# Mutations at the interface of an antibody Fv designed against Cas2

The starting design was an antibody Fv modelled against the CRISPR-associated protein Cas2 from Bacillus. Its heavy chain lay against a target helix and the following loop, while its light chain covered the adjacent strands.

Target sequence: MSNVKIITYVLSKPERDHEDLIKAIKNYETWEKITEFTWIVATTNSCINIMNILKKHLHSNDRMFVAELTGISAWKNILCKT

Starting design: VH: QVQLVQSGAEVKKPGASVKVSCKASGYKFKDDRYHWVRQAPGQGLEWMGRIIPDYGLTKYAPRLQDRVTMTRDTSTSTVYMELSSLRSEDTAVYYCARLKSSTWQYWGQGTTVTVSS VL: DVVMTQSPLSLPVTLGQPASISCKSSQSLVGFRGKQGLNWFQQRPGQSPRRLIYEGSNRDSGVPDRFSGSGSGTDFTLKISRVEAEDVGVYYCMQGLYAPHTFGQGTRLEIK

This is the structural model for those sequences.
Amino acid sequence: MSNVKIITYVLSKPERDHEDLIKAIKNYETWEKITEFTWIVATTNSCINIMNILKKHLHSNDRMFVAELTGISAWKNILCKT
Amino acid sequence: QVQLVQSGAEVKKPGASVKVSCKASGYKFKDDRYHWVRQAPGQGLEWMGRIIPDYGLTKYAPRLQDRVTMTRDTSTSTVYMELSSLRSEDTAVYYCARLKSSTWQYWGQGTTVTVSS
Amino acid sequence: DVVMTQSPLSLPVTLGQPASISCKSSQSLVGFRGKQGLNWFQQRPGQSPRRLIYEGSNRDSGVPDRFSGSGSGTDFTLKISRVEAEDVGVYYCMQGLYAPHTFGQGTRLEIK
Repeated sequence: MSNVKIITYVLSKPERDHEDLIKAIKNYETWEKITEFTWIVATTNSCINIMNILKKHLHSNDRMFVAELTGISAWKNILCKT
Repeated sequence: QVQLVQSGAEVKKPGASVKVSCKASGYKFKDDRYHWVRQAPGQGLEWMGRIIPDYGLTKYAPRLQDRVTMTRDTSTSTVYMELSSLRSEDTAVYYCARLKSSTWQYWGQGTTVTVSS
Repeated sequence: DVVMTQSPLSLPVTLGQPASISCKSSQSLVGFRGKQGLNWFQQRPGQSPRRLIYEGSNRDSGVPDRFSGSGSGTDFTLKISRVEAEDVGVYYCMQGLYAPHTFGQGTRLEIK
């Protein structure tokens, strides 16, 4: 079981303020922002638990995907970390 | 340069509450995580929780979550830790700390809280 | 909760000699891209704690290079290459990856 999860989403109206979603992601102890709409977090929460927490801050037409990572990855020019 | 200045020592009776303040001087108060760590006499360090002031986001140690409240006042750059239903085992030095994963760290001077009947 | 276990708990050392402190975690502290969620703190007598090492092996600003951290996963070591009188105090490891953050019991370093 991996404690590293990827969270990615598509906002149906990206011009709206999504501050509450960002706050909820940043409330994990360890996170990194990978791209504008993609984050990784370290947590013992299941993917379902993460989805249940975060979906409260989504609009009805928003899309979100949460998955466990094996830890093997590659990257270029990722944004910021904790 | 950021410094953390805590409120003074407190003596309390069992069952009372205590609220310790921690004032940050400098800027970027909103972007940091402020941790509270306590140390009973002759004992090790215990993490109590942390607050992110910009969002008011808190996490507490499960052993304390029913009795601890952490708040902030962004206008005065101050974080607070309140512990209720005090017991003798809550006698400790209480530290606030800014422990960002970068090269910067800051600790308050500690606040002694004594709980005695 | 992640349990952090330090050894030794008491460490008398001759001035100028090396010192080594072990810290073991009950869970892996591997974070993103190999970064370790393990920190080391020093507390000198009568003072607030001071972080020496973050993310397993990175020295904080102003920490002398005689201090080094190593290890990965569940096994971590703090080394002092040449102990000086100012190094007297208690050393704590702490995991910061998961809430609640947890400390080891502490290792008291003293000059014999």

All structures and binding effects described here were predicted by computation, and none was measured experimentally. Binder residues carry the prefix H: (heavy) or L: (light), target residues carry none, and numbering is sequential along each chain.

Initially, H:Arg33 and H:Arg50 formed salt bridges with Glu29 and hydrogen bonds to the nearby target backbone. L:Phe32 rested on the strands, L:Arg33 paired with Glu32, and CDR-L3 stretched from Glu29 to Asn3.

## The rim of the interface

The first candidate carried L:Y98K, replacing a CDR-L3 tyrosine that hydrogen-bonded to Asn3 and lay against Ala42, Thr43 and Thr44. Predicted binding hardly moved, and the starting design was retained. The lysine touched only Thr44, but new contacts elsewhere, including a salt bridge from H:Lys59 to Glu29, may have compensated.

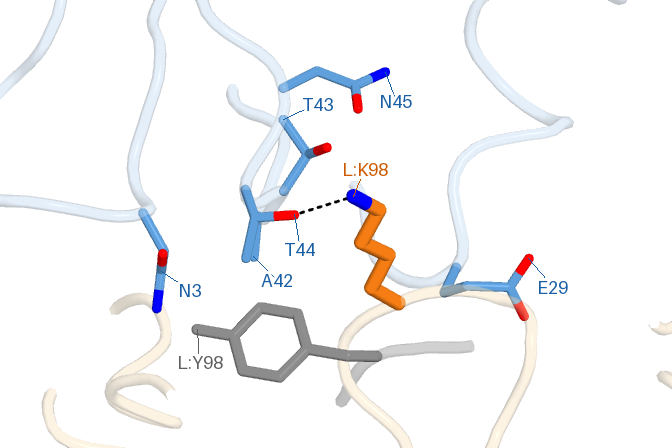
L:Y98K near Asn3 and Ala42 to Asn45, with the old side chain gray, the new one orange and target residues blue. Only one of the repeated predictions is pictured each time, with dashes for its possible hydrogen bonds; the text follows the consensus of the predictions, so the two can differ.

H:L57Y enlarged a CDR-H2 leucine that rested on Asn27 in the helix. Compared with the starting design, it produced equivalent predicted binding and was set aside. The ring also reached Lys23, apparently to little benefit.

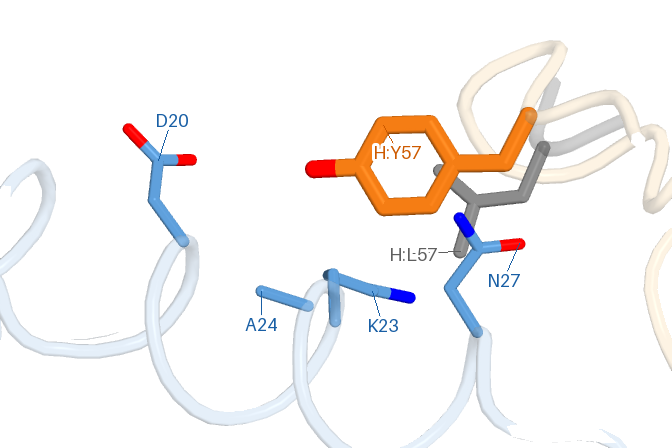
H:L57Y beside Asp20, Lys23, Ala24 and Asn27.

L:E55M removed a negative charge from CDR-L2, at a position without lasting target contact. When it was made, computed binding stayed put, and it was not kept. Methionine likewise did not engage the target.

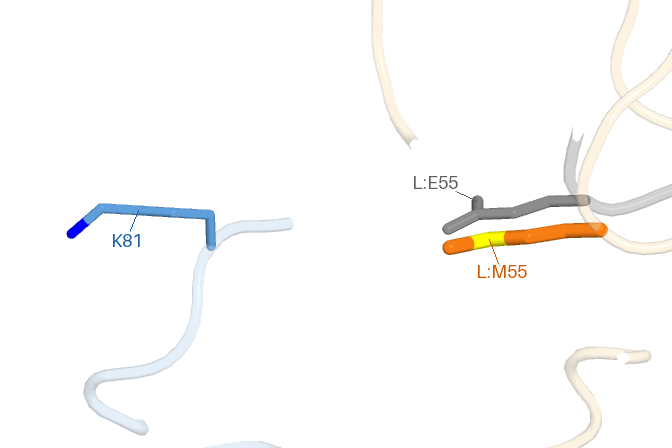
L:E55M shown with Lys81.

H:S101R lengthened a CDR-H3 residue that had no regular partner on the target. With this mutation, the complex was expected to be about as stable as before, so serine stayed. The arginine reached Lys81 and Thr82, but repulsion from the lysine may have cancelled the added packing.

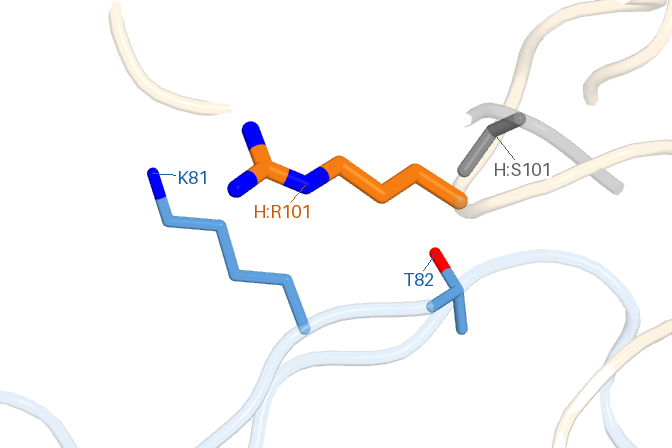
H:S101R beside Lys81 and Thr82.

## The strand face and the Glu29 loop

L:G31F put an aromatic ring on a CDR-L1 glycine that had made no persistent contact. The variant showed a large predicted gain in affinity and became the best design so far. L:Phe31 covered Val4, Thr30 to Glu32 and Ile40 to Ala42, the patch previously occupied by L:Phe32. That neighbour shifted to Trp75, and L:Lys35 gained a salt bridge with Glu32. The benefit probably arose because two rings could bury more of this partly hydrophobic face than one.

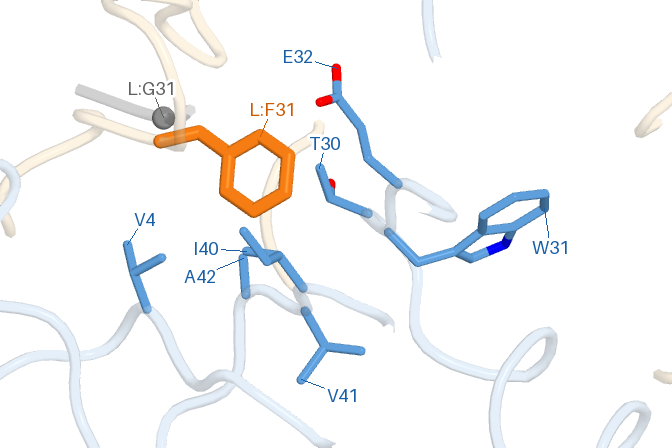
L:G31F against Val4, Thr30 to Glu32 and Ile40 to Ala42.

The next candidate combined H:Y34M, L:V30L, L:G96T and L:H101R. Beforehand, H:Tyr34 had no stable contact, L:Val30 grazed Val4, L:Gly96 grazed Glu29 and Thr30, and L:His101 hydrogen-bonded to Glu29. The binder bearing all four was predicted to hold the target better than the best design so far, and all were carried forward. In CDR-L3, L:Arg101 formed a salt bridge with Glu29 and L:Thr96 made a backbone hydrogen bond to Thr30, although H:Lys59 lost its bond to Asn27. The other two positions gained no contacts. The new polar interactions were a plausible cause, but no mutation was tested alone.

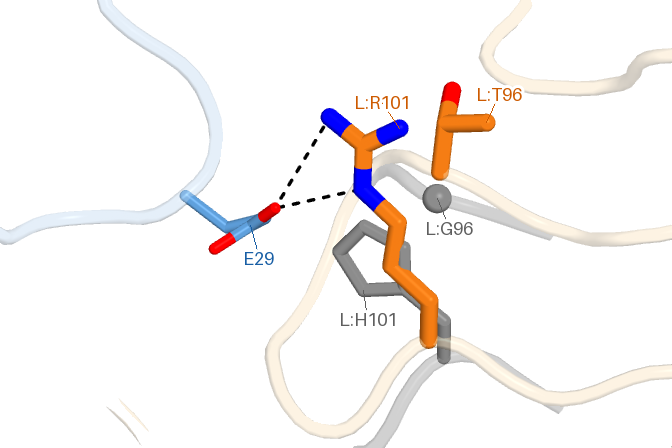
L:H101R and L:G96T around Glu29.

H:R50N, H:Y55L, L:F31W and L:R101H were then introduced together. Both arginines had paired with Glu29, H:Arg50 also bonding to Asn27, while H:Tyr55 had contacted Lys23 and Lys26 and L:Phe31 the strands. Predicted binding was severely impaired, and the set was rejected. H:Asn50 and L:His101 offered Glu29 hydrogen bonds in place of salt bridges, the leucine only brushed the helix, and tryptophan covered the same residues as phenylalanine. Lost charge pairing was a likely contributor, though a poorer fit of the larger ring could not be excluded.

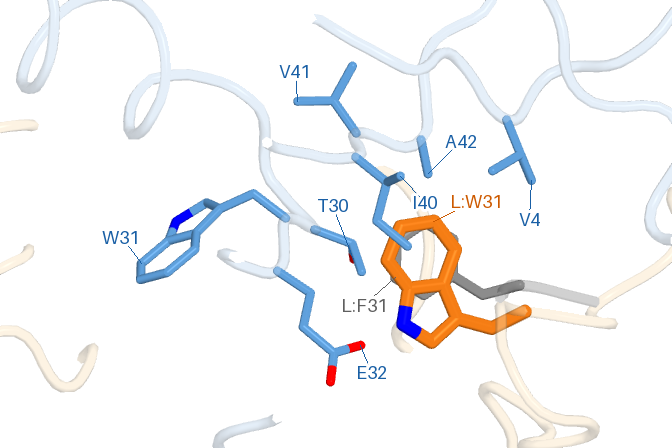
L:F31W against Val4, Thr30 to Glu32 and Ile40 to Ala42.

## The helix and the Asn3 edge

H:L57I changed the branching of a leucine that by then lay against Lys23 and Asn27. Relative to the best design so far, it gave equivalent modelled binding and was not adopted. Isoleucine met the same two residues, suggesting a loose requirement for shape.

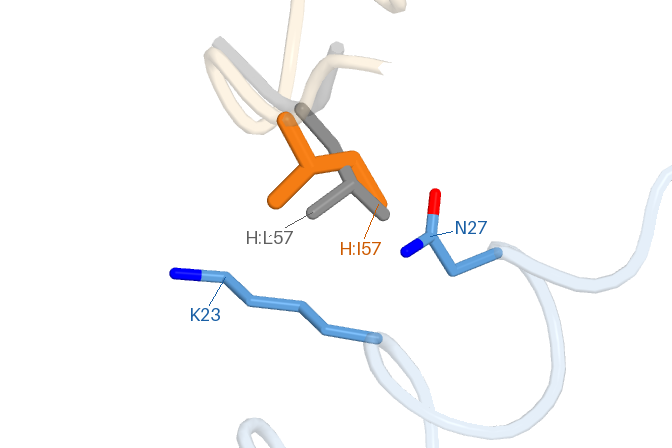
H:L57I beside Lys23 and Asn27.

H:Y55L, on its own, removed the CDR-H2 ring that touched Lys23 and hydrogen-bonded to Lys26. Predicted binding stayed level, and tyrosine was retained. Leucine kept only the packing against Lys26, so the hydrogen bond seemed dispensable and this mutation alone was unlikely to explain the earlier large loss.

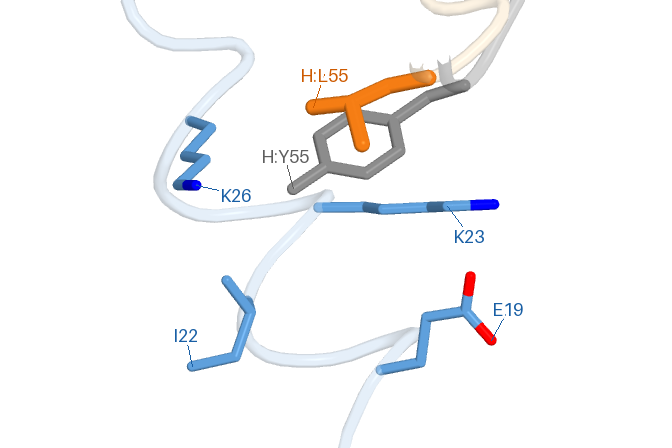
H:Y55L near Glu19, Ile22, Lys23 and Lys26.

L:Y98V shortened the tyrosine that bonded to Asn3 and, in this background, contacted Ala42 and Thr43. With valine, the complex was expected to be more stable, and this became the best design so far. The hydrogen bond disappeared, as did contact between L:Ala99 and Glu29, but valine touched all three residues and Thr44 as well. A compact nonpolar side chain may have fitted this edge better than either tyrosine or the long, charged lysine.

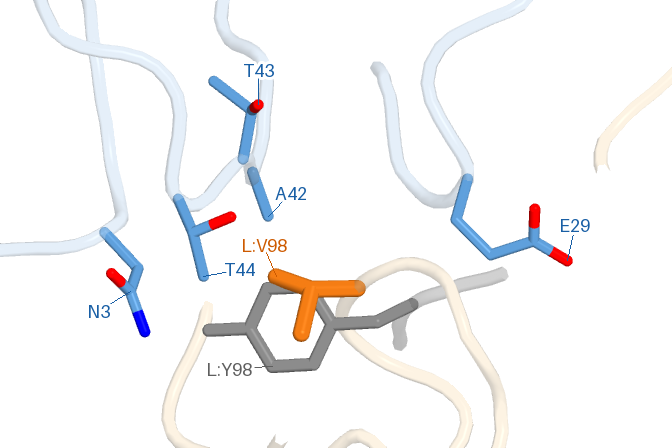
L:Y98V beside Asn3, Ala42, Thr43 and Thr44.

## Charge pairs and packing from Lys26 to Trp75

Another candidate joined H:I52F, H:L57I, L:R33K and L:R101Y. H:Ile52 had skimmed the helix, H:Leu57 had rested on it, and L:Arg101 had paired with Glu29. L:Arg33 had paired with Glu32 and contacted Trp75, Cys80 and Thr82. The variant was predicted to lose affinity and was dropped. L:Lys33 retained only Trp75, L:Tyr101 gave Glu29 a hydrogen bond without a countercharge, and helix contacts thinned. The loss could have reflected several of these changes together.

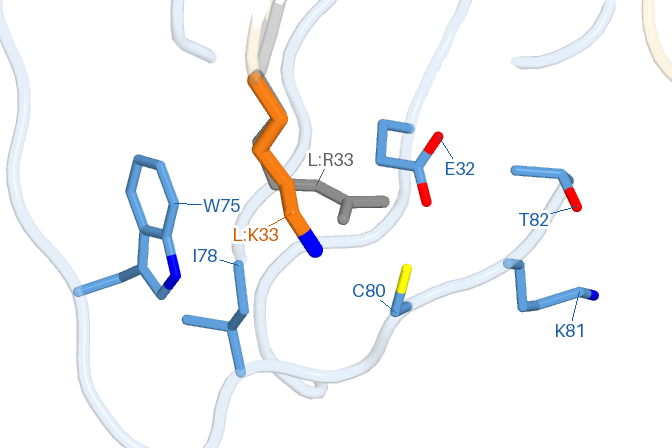
L:R33K near Glu32, Trp75, Cys80 and Thr82.

L:T96R replaced the threonine that made a backbone hydrogen bond to Thr30. The resulting binder was computed to hold about as well as the best design so far, which was kept. Arginine preserved that bond and added another to Thr30, without evident benefit.

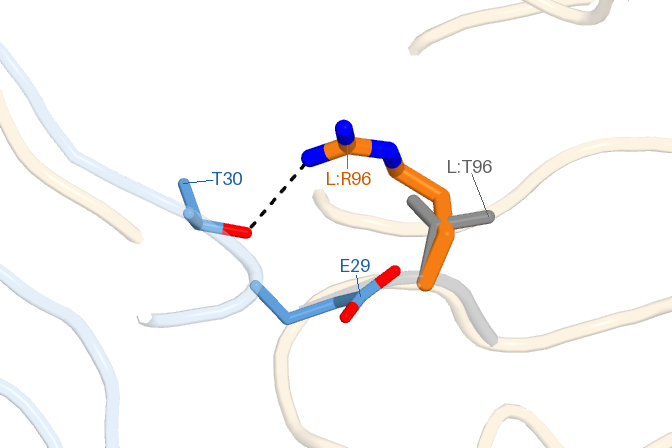
L:T96R beside Glu29 and Thr30.

H:D31W, H:R50L, L:F32M and L:V98Y were applied together. H:Asp31 had paired with Lys26, H:Arg50 had engaged Asn27 and Glu29, and L:Val98 had occupied the Asn3 edge. L:Phe32 had lain among Ile34, Ile40, Trp75, Ile78 and Cys80. The combination greatly impaired predicted binding and was discarded. Both salt bridges vanished, methionine reached only Ile40, and the less favored tyrosine returned. Polar and hydrophobic losses probably both contributed, in unknown shares.

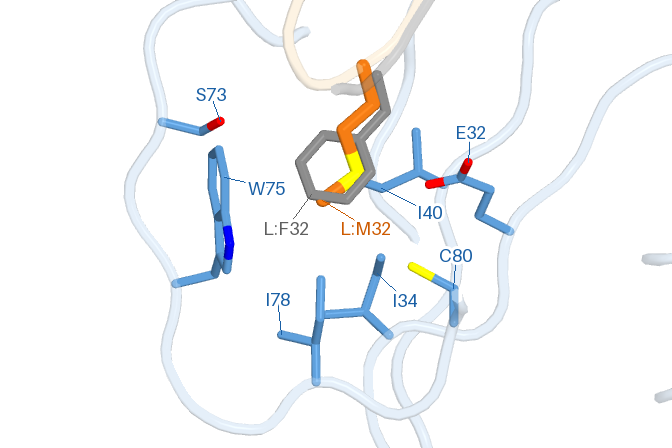
L:F32M near Ile34, Ile40, Trp75, Ile78 and Cys80.

L:R33E reversed the charge of the CDR-L1 arginine that paired with Glu32 and bonded to Thr82. Against the best design so far, it produced similar predicted binding and was not taken up. Glutamate hydrogen-bonded to Ser73 and Trp75 and lay against Trp75 and Lys81, perhaps offsetting the lost salt bridge.

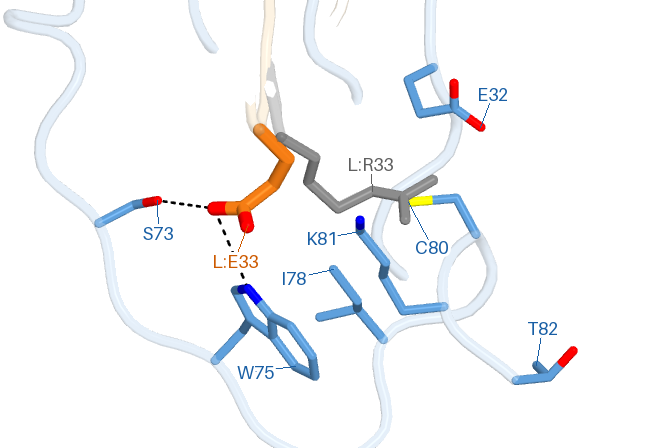
L:R33E among Glu32, Ser73, Trp75 and Lys81.

L:F31M exchanged the ring spanning the strand face for a flexible chain. Computed binding went down, so phenylalanine stayed. Methionine touched only Thr30 and Ala42, while L:Phe32 left Ile34 and Trp75 and met Val4. A broad ring at L:31 therefore seemed both to cover the strands and to position its neighbour.

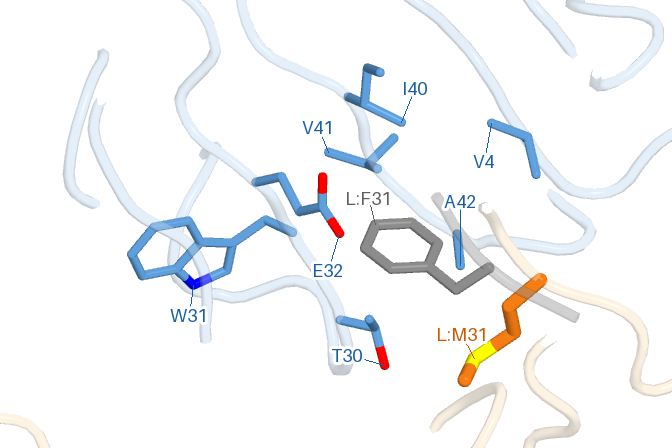
L:F31M shown with Val4, Thr30 to Glu32 and Ile40 to Ala42.

H:R33W, H:Y55D, H:K100R and L:T96S formed the next candidate. H:Arg33 in CDR-H1 had bound Glu29 and the backbone of Lys26, Tyr28 and Glu29. H:Tyr55 had touched Lys23 and Lys26, L:Thr96 had bonded to Thr30, and H:Lys100 had no lasting partner. The mutated complex was expected to be about as stable as before, and the set was not kept. Tryptophan lay against Glu29 without the polar bonds, aspartate touched Lys23, serine kept the backbone bond, and H:Arg100 remained unengaged. The contacts did not explain why the losses cost so little.

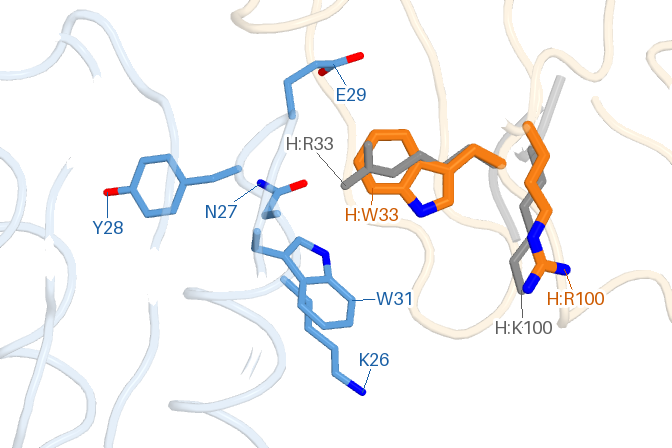
H:R33W and H:K100R shown with Lys26 to Glu29 and Trp31.

L:K35T removed the CDR-L1 lysine paired with Glu32. The variant roughly kept the predicted affinity of the best design so far and did not replace it. Threonine made no lasting contact, while L:Phe32 gained packing against Glu32, so this salt bridge appeared expendable.

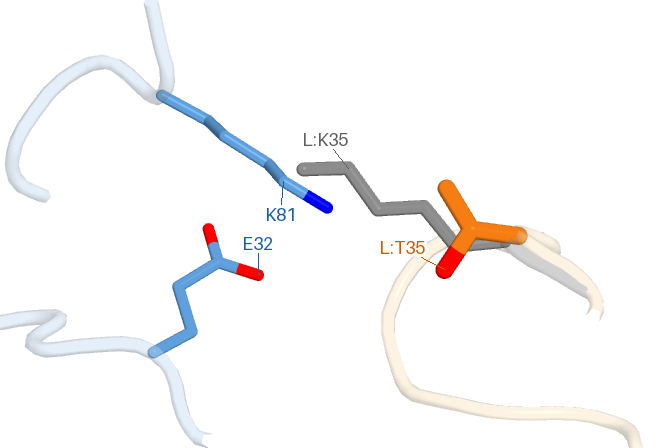
L:K35T near Glu32 and Lys81.

H:I52Q placed a polar side chain in CDR-H2, where isoleucine had brushed Lys26 and Asn27. The binder bearing it was predicted to hold about equally well, and isoleucine remained. Glutamine found no regular partner, and a new backbone bond from H:Thr58 to Asn27 may have balanced the lost pairing of H:Asp31 with Lys26.

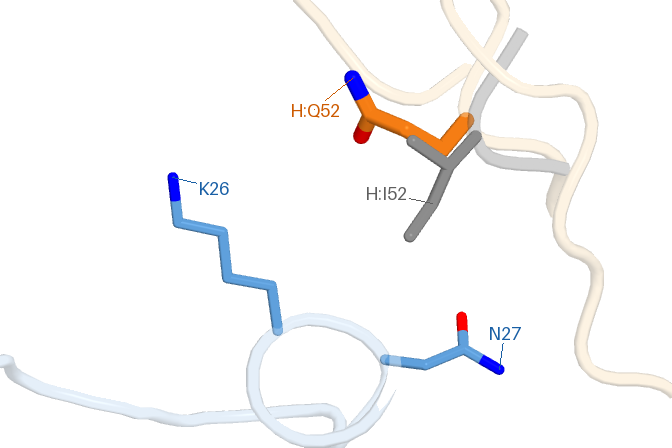
H:I52Q beside Lys26 and Asn27.

## The interface as a whole

The highest-ranked design carried H:Y34M, L:V30L, L:G31F, L:G96T, L:Y98V and L:H101R. It was predicted to bind far better than the starting design, and its interface was modelled with confidence.

Final design: VH: QVQLVQSGAEVKKPGASVKVSCKASGYKFKDDRMHWVRQAPGQGLEWMGRIIPDYGLTKYAPRLQDRVTMTRDTSTSTVYMELSSLRSEDTAVYYCARLKSSTWQYWGQGTTVTVSS VL: DVVMTQSPLSLPVTLGQPASISCKSSQSLLFFRGKQGLNWFQQRPGQSPRRLIYEGSNRDSGVPDRFSGSGSGTDFTLKISRVEAEDVGVYYCMQTLVAPRTFGQGTRLEIK

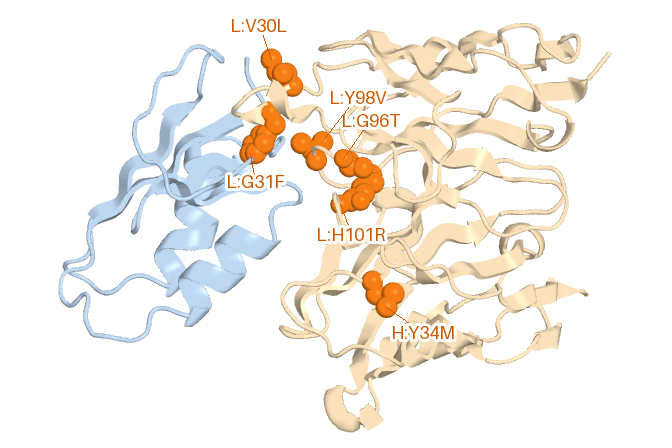
The whole final complex, with the target pale blue, the binder pale orange and side chains that differ from the start as orange spheres.

The predictions most clearly favored aromatic coverage of the target's strands, with L:Phe31 over Val4, Trp31 and Ala42 and L:Phe32 extending toward Ile34 and Trp75. They also favored compact valine at L:98. Arginines at H:50 and L:101 appeared to suit Glu29, since every candidate that removed either ranked lower, although each carried other mutations too.

Positions H:52, H:55, H:57, L:33, L:35 and L:96 tolerated the single substitutions tried, and extra peripheral contacts brought no clear gain. The changes to avoid, according to the predictions, were glycine or methionine at L:31, tyrosine in place of valine at L:98 and, less certainly, loss of the L:32 ring or of the positive charges at H:50 and L:101.